# Designing a minibinder against a bacterial transcriptional regulator

A lone tyrosine is the only aromatic residue at this site on a bacterial transcriptional regulator. It sits on a strand, in a surface otherwise rich in arginine, glutamine and serine.

Target sequence: MGALASPSDPNSSHPIPVPSPTAGPAAGAEAGADPSPELLVELSQFFRLLSEPARLQLLCLLKQGPLDVAALIEATGFSQSHISRQLGQLQRAGLVSCRREGVRMIYAADDELVHDLCALVQSRLKQRLEAQLRQLQAI

Starting minibinder, 85 residues: SELFERLSKMSLKEVKEKIKELVKEAYEEGEIEELEEAVAEYYAAGHEKFVSLPDDEWDEEDDRLADLITLISIVFEKEYKRLNQ

Co-folded model of the target and the binder:
């Protein structure tokens, strides 16, 4: 037993390229092509941003319409500082926008990218779980 | 300002009480718009700092400031709305 030459074997398909709108890789990568090392770094940073469940939850809420922090606290049960931290990260990445309305900050998530990505991943996870359930039921 | 610096040294419960008092005073004296602008400017400045901070560089003072500016905004709006009803 000595299969130490190639440690990884991805068990699922996933989109390889996720091009940035204007700051894409220098090689002009196309959808379906192997990403450059530079694009892989950008993809990694983007998915790292989305790997926090709190940020995903906030994006889901904001997709349904603009909300202020008070409404986000009510909907999530998160502390004020936790929500402010997560919204700051999302705004820095350009995934939410903010406008002032008196003493309120109103947040919006206008970008469909994360919604489409989550829908794709959810569909694949659902298919996997359903296949596992059928296997258990065939005992 | 000296007001917000003083508020930053209070507990959140004390801040809530103080903001309620300030809103009532400003409402009665016809100065609510001035207080509203001061609160909004303080919140915007804090928010600008938080947009600039990476997640792993937040400390307890940043958490306290985020709690503070958010609480002030919420209590101001709630109390002003109550006084207008």

The binder's helix 3 meets that tyrosine, target Y107, along with target R100, V103 and M105. The following loop faces target R85 and Q89, and helix 4 runs from target S81 toward R104. All structures and effects on binding described here are computed estimates, untested by experiment.

Each variant is built on the best design so far and compared with it. Substitutions come in groups, so an outcome belongs to the whole group.

## Helix 4 and the target's helical face

The first variant changes T to I at position 70 and E to D at position 77. Its predicted binding strength is higher than that of the starting design. Binder I70 keeps the packing against target V69 and Q80 but gives up a hydrogen bond to S84. The shorter D77 still touches target R104, losing the salt bridge but also a close approach to target D68. The binder's D55 gains a backbone hydrogen bond to target Q89. Less repulsion between acids and a more hydrophobic contact may both help. Both substitutions carry forward.

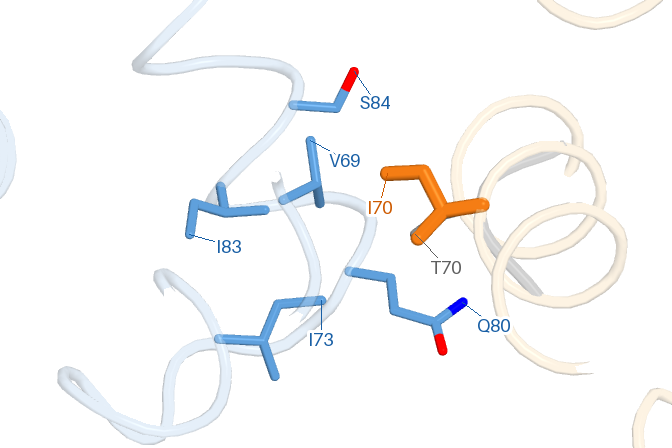
T to I at position 70 near target V69, Q80 and S84, with the old side chain gray, the new one orange and target residues blue. Here and below, any dashes link polar atoms that lie close in one sampled model; only those that persist from model to model count as bonds in the text.

With A to L at position 66 and D to P at position 67, the binder is predicted to hold the target far less firmly. Binder A66 rests against target S81, and D67 hydrogen bonds to target Q80 and S81. The variant cannot be placed reliably, so its contacts are unknown. Proline may disrupt helix 4, and leucine may crowd the serine. Neither is kept.

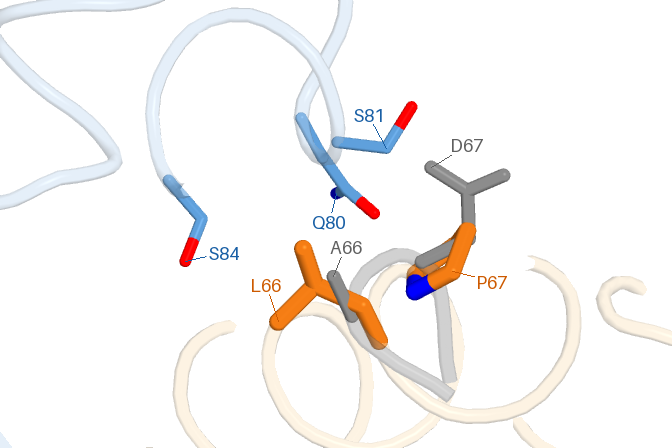
D to P at position 67 and A to L at position 66, near target Q80, S81 and S84.

## Helix 3 and the target's strands

The binder with A to G at position 40 and L to I at position 53 is expected to outbind the best design so far. Binder A40 packs against target R100 and makes a backbone hydrogen bond to it, whereas G40 only grazes that region. Nearby, binder E36 now meets target G102 and V103, and Y43 reaches target R104, so removing the methyl group may let helix 3 settle differently. In the loop, I53 preserves the backbone bond to target Q89, while binder D67 loses a hydrogen bond to target S81. Both substitutions are kept.

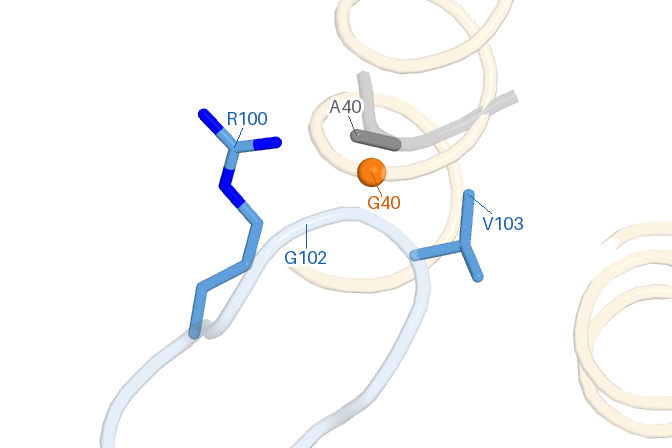
A to G at position 40, beside target R100, G102 and V103.

Changing E to A at position 41 and H to Q at position 47 leaves modeled binding strength about level. Position 41 hardly reaches target R100 in either form. Binder Q47 keeps the hydrogen bond to target Q91 but loses histidine's bond to target Y107 and its packing on C98, M105 and Y107. The contacts do not explain why this costs so little. The variant is not adopted.

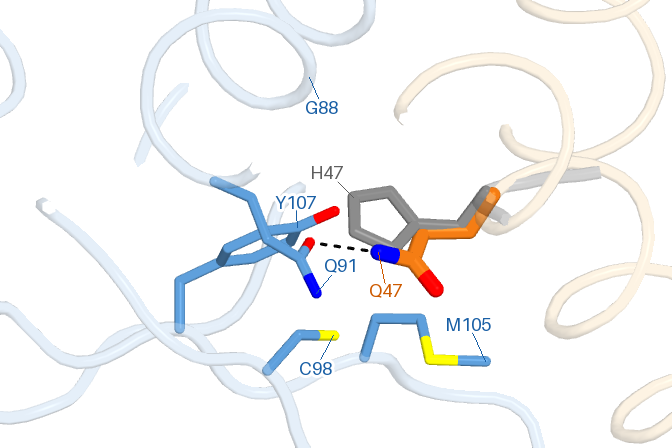
H to Q at position 47, among target Q91, C98, M105 and Y107.

With E to W at position 37 and F to M at position 76, the predicted hold on the target is much weaker. Binder W37 lies against target R100 but cannot pair with its charge as glutamate does. On helix 4, M76 touches target V103, as phenylalanine does. Binder E41 takes up a salt bridge with target R100, apparently without compensating, and P54 loses contact with target R92. The pair is dropped.

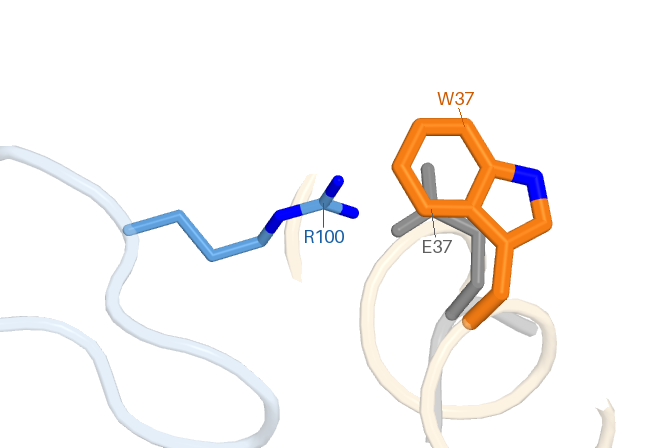
E to W at position 37, next to target R100.

Another variant combines A to Y at position 44, H to V at position 47, I to Y at position 53 and S to A at position 73. It is predicted to underperform the best design so far by a wide margin and is set aside. No dependable bound structure emerges. Valine cannot reproduce the hydrogen bonds from binder H47 to target Q91 and Y107, and tyrosine may be too large for position 44, but the cause is uncertain.

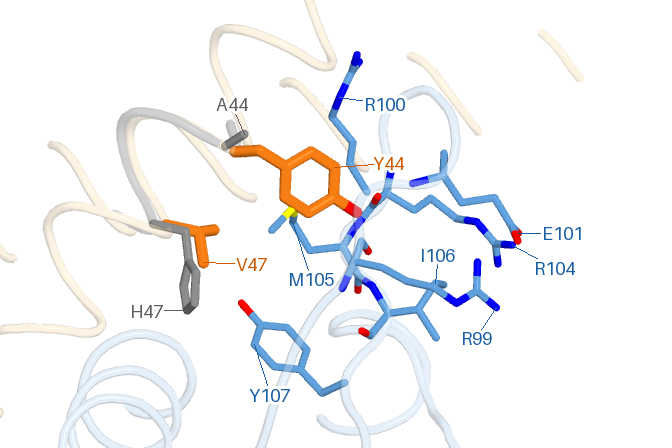
H to V at position 47 and A to Y at position 44, laid onto the earlier design's pose near target R100, M105 and Y107.

## Helices 3 and 4 at target Y107, Q80 and R100

For V to H at position 51, I to N at position 70, L to E at position 71 and S to A at position 73, computed binding strength is higher than for the best design so far. Binder H51, late in helix 3, keeps valine's contact with target Q91 and backbone bond to R92. It trades packing on target R92 for packing and a hydrogen bond at Y107.

On helix 4, N70 leaves target V69 and hydrogen bonds to S84, while E71 bonds to target Q80, which leucine scarcely reaches. Binder A44 gains packing on target R100, and D67 regains its bond to target S81. In exchange, A73 loses serine's bond to the target V103 backbone, H47 loses its bond to target Q91, and E36 leaves target G102 and V103. The new polar pairings plausibly outweigh these losses. All four substitutions carry forward.

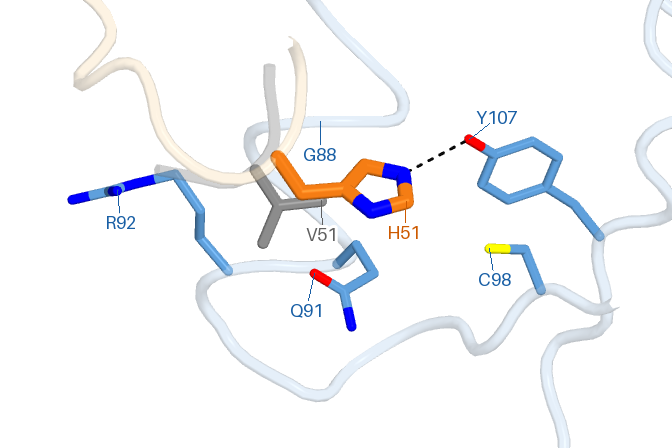
V to H at position 51, near target Q91, R92 and Y107.

With E to R at position 37 and A to Q at position 44, the binder is modeled to hold the target about as firmly. Binder R37 loses the salt bridge to target R100, while Q44 adds a hydrogen bond to that arginine and packs against target M105. The two effects may cancel. Neither substitution is retained.

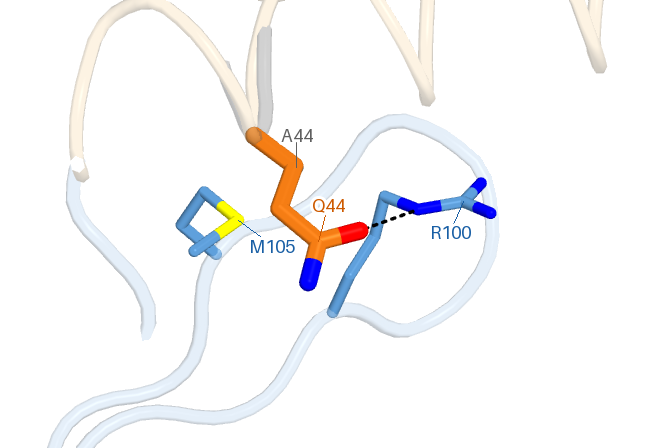
A to Q at position 44, beside target R100 and M105.

## The loop, helix 4 and the target's arginines

The binder with D to A at position 55 and D to W at position 77 falls far below the best design so far in predicted binding. In the loop, D55 forms salt bridges with target R55 and R85 and backbone hydrogen bonds with R85 and Q89; alanine offers only packing. Binder W77 still touches target V103 and R104 but loses the salt bridge. Nonpolar contact seems a poor replacement for charge pairing here, and both aspartates stay.

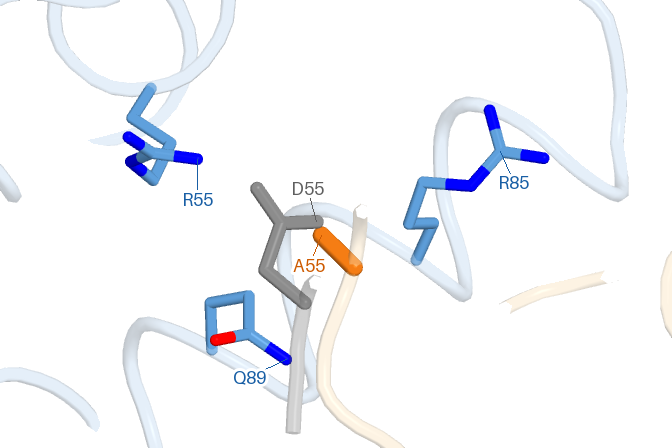
D to A at position 55, facing target R55, R85 and Q89.

Changing P to I at position 54 and D to G at position 77 lowers the expected binding strength. The loop's P54 rests against target R92, which isoleucine only brushes. Binder G77 has no side chain to pair with target R104 and makes little contact with V103. Both substitutions could also loosen the backbone, and neither is kept.

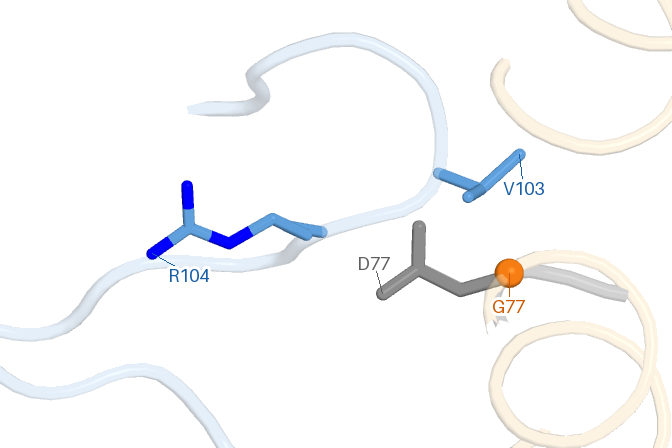
D to G at position 77, near target V103 and R104.

With K to E at position 18 and W to Y at position 58, the binder is predicted to grip far less firmly. Position 18, in helix 2, has no lasting target contact either way. The loop's Y58 still lies against target R85, but other contacts disappear: binder A44 with target R100, F50 with target S84, and the S52 backbone bond with target R92. The smaller ring may shift the binder's seating, though the distant charge reversal could also matter. The variant is dropped.

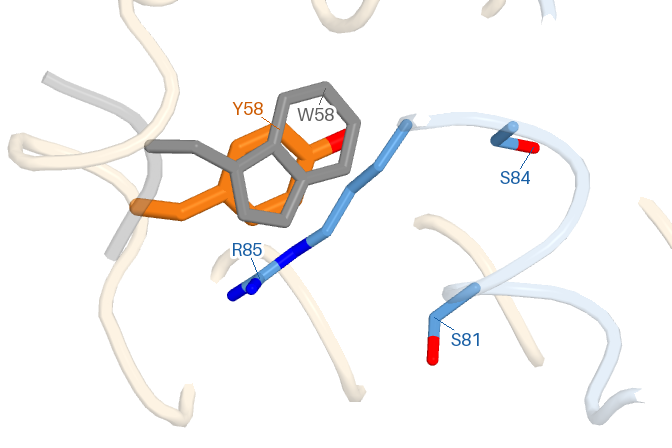
W to Y at position 58, beside target S81, S84 and R85.

## The middle and end of helix 4

The binder with I to V at position 53 and N to T at position 70 is expected to greatly underperform the best design so far. The backbone bond at binder position 53 moves from target Q89 to R92. Binder T70 touches target Q80 but makes no hydrogen bond to S84, although threonine makes one in the starting design. That bond therefore seems to depend on the surrounding residues. Binder A44 and F50 again lose their packing, and neither substitution is kept.

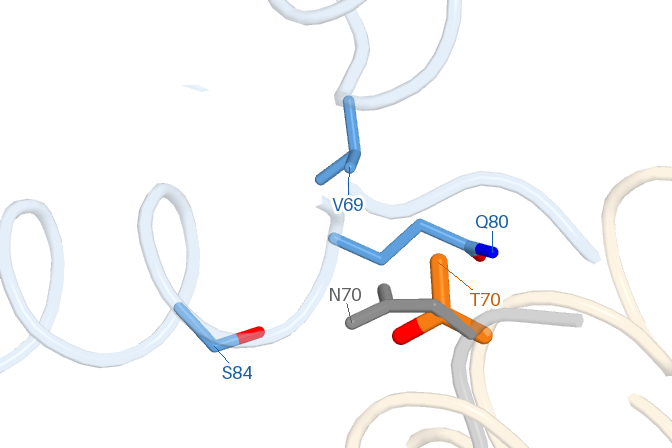
N to T at position 70, near target V69, Q80 and S84.

For A to I at position 66 and K to N at position 81, modeled binding strength is far lower. Binder N81 removes a positive charge near target R104, which should be favorable in principle. Binder I66 still touches target S81, but the I53 backbone bond to target Q89 disappears, as does packing by binder A44 and F50. The branched side chain may need more room than this spot allows. The pair is set aside.

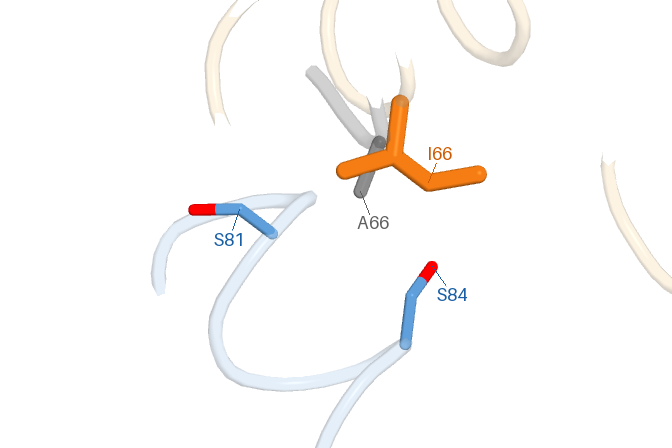
A to I at position 66, against target S81 and S84.

## Both helices around the target's turn

With E to L at position 37 and D to K at position 77, the computed hold on the target weakens sharply. The salt bridges to target R100 and R104, on either side of the turn between the strands, both vanish. Binder L37 hardly reaches its arginine, and K77 puts a positive side chain against target R104. Binder I74 also leaves target A70. Lost charge complementarity is a likely cause, and both acids stay.

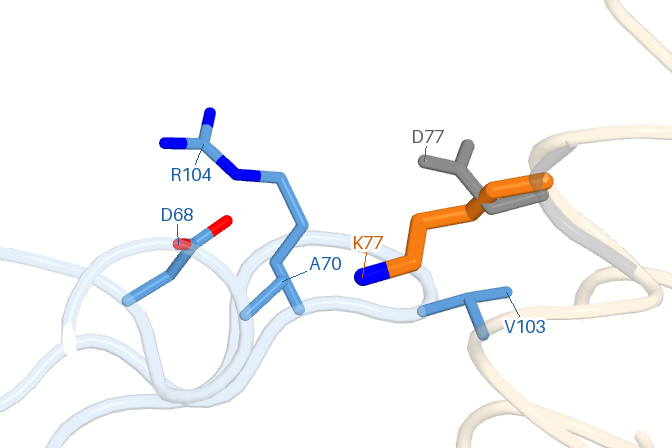
D to K at position 77, with the old binder laid onto the new pose near target D68, A70, V103 and R104.

The binder with G to V at position 40 and K to W at position 81 is predicted to trail the best design so far by a long way. Binder V40 adds packing on target R100, G102 and V103, while W81 finds no stable partner. However, the salt bridges from binder E37 to target R100 and from D55 to target R55 break, along with the S52 backbone bond to target R92. Valine may act as a wedge at the turn. Neither substitution carries forward.

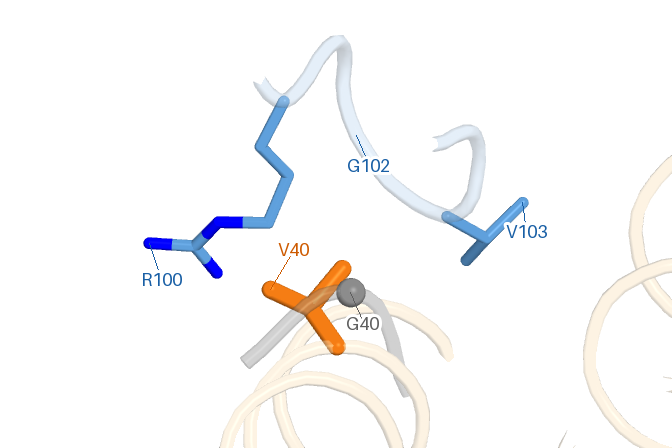
G to V at position 40, beside target R100, G102 and V103.

## The loop and its flanking helices

One variant combines E to A at position 37, D to S at position 55, A to V at position 66 and D to T at position 67. Its predicted binding strength is far lower. Binder A37 loses target R100, and S55 hydrogen bonds to target R85 and Q89 but cannot form salt bridges. Binder V66 stays against target S81, while T67 exchanges hydrogen bonds to that serine for packing on target Q80. Removing three acids opposite an arginine-rich surface probably contributes. The variant is dropped.

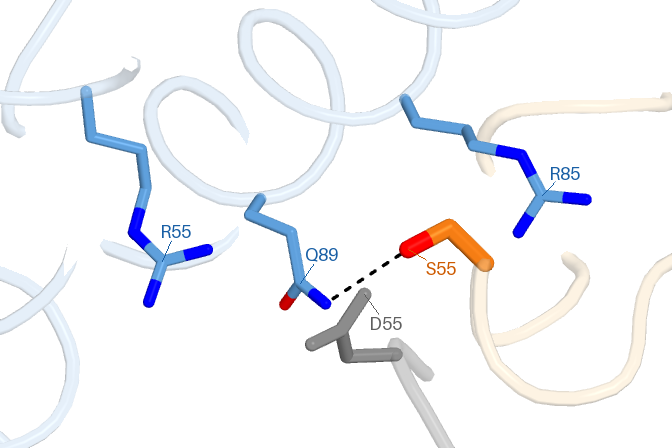
D to S at position 55, facing target R55, R85 and Q89.

With G to A at position 40, P to D at position 54, N to F at position 70 and I to M at position 74, the binder is expected to hold far less firmly. Several new contacts look attractive: binder A40 meets target R100 and V103, D54 pairs with target R92, and F70 spreads over target V69, A70, I73 and Q80. Yet position 70 loses its bond to target S84, M74 only skims target A70, and binder A44 and F50 lose their packing. Added bulk may disturb the overall fit. None of the four is kept.

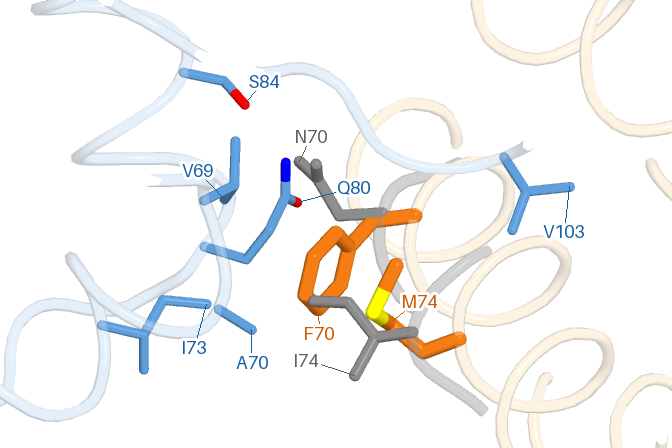
N to F at position 70 and I to M at position 74, near target V69, A70, I73, Q80 and S84.

The binder with H to V at position 51 and W to Y at position 58 is modeled to fall far short of the best design so far and is not adopted. Restoring valine removes this position's packing and hydrogen bond with target Y107. Binder Y58 keeps touching target R85, but A44 and F50 lose their contacts. Both variants containing Y58 fare much worse, which suggests that tryptophan matters, though neither isolates it.

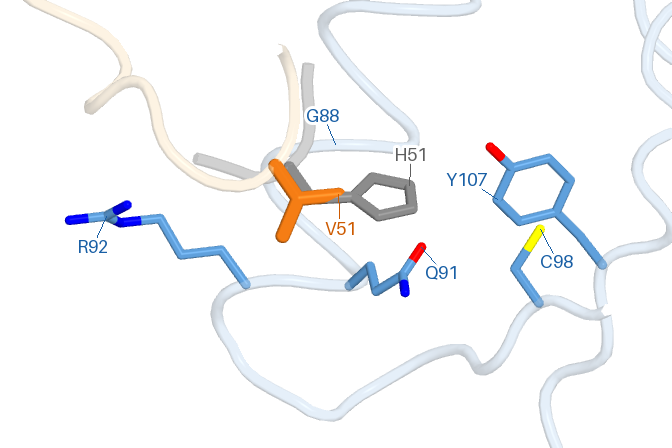
H to V at position 51, near target Q91, R92 and Y107.

For E to H at position 37 and A to G at position 73, predicted binding strength is lower. Binder H37 only grazes target R100, so the salt bridge is gone. Position 73 makes little contact with target V103 in either form, although glycine may destabilize helix 4. Neither substitution is retained.

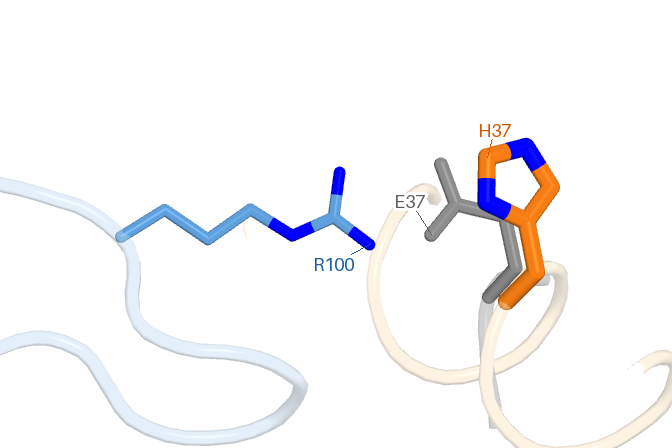
E to H at position 37, next to target R100.

## The whole interface

The best design overall is the variant that introduces H51, N70, E71 and A73, and it inherits G40, I53 and D77. It is predicted to bind far better than the starting design, with a confidently modeled interface.

Final sequence: SELFERLSKMSLKEVKEKIKELVKEAYEEGEIEELEEAVGEYYAAGHEKFHSIPDDEWDEEDDRLADLINEIAIVFDKEYKRLNQ

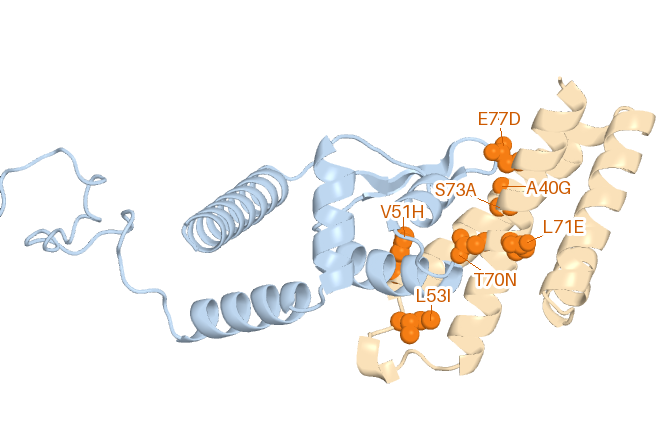
The final complex, with the target pale blue, the binder pale orange and side chains that differ from the start as orange spheres.

The predictions favor acids opposite the target's arginines: binder E37 at target R100, D55 at target R55 and R85, and D77 at target R104. Variants that remove these acids fare worse, except one that replaces E37 while giving target R100 a hydrogen bond from binder Q44.

They also favor hydrogen-bonding side chains along the target's polar helix, with binder D67 at target S81, N70 at target S84 and E71 at target Q80, although isoleucine at position 70 also appears in improved designs. Rings supply much of the packing: binder H47 and H51 at target Y107, Y43 and F76 at target V103, F50 at target S84, P54 at target R92 and W58 at target R85.

Small residues are favored where the chains appear to fit closely, with glycine at binder position 40 and alanine at 66. The predictions argue against bulk at those positions, a large aromatic at 70, proline within helix 4 and a positive charge at 77. Extra local packing tends not to pay when salt bridges and hydrogen bonds are lost across the rest of the site.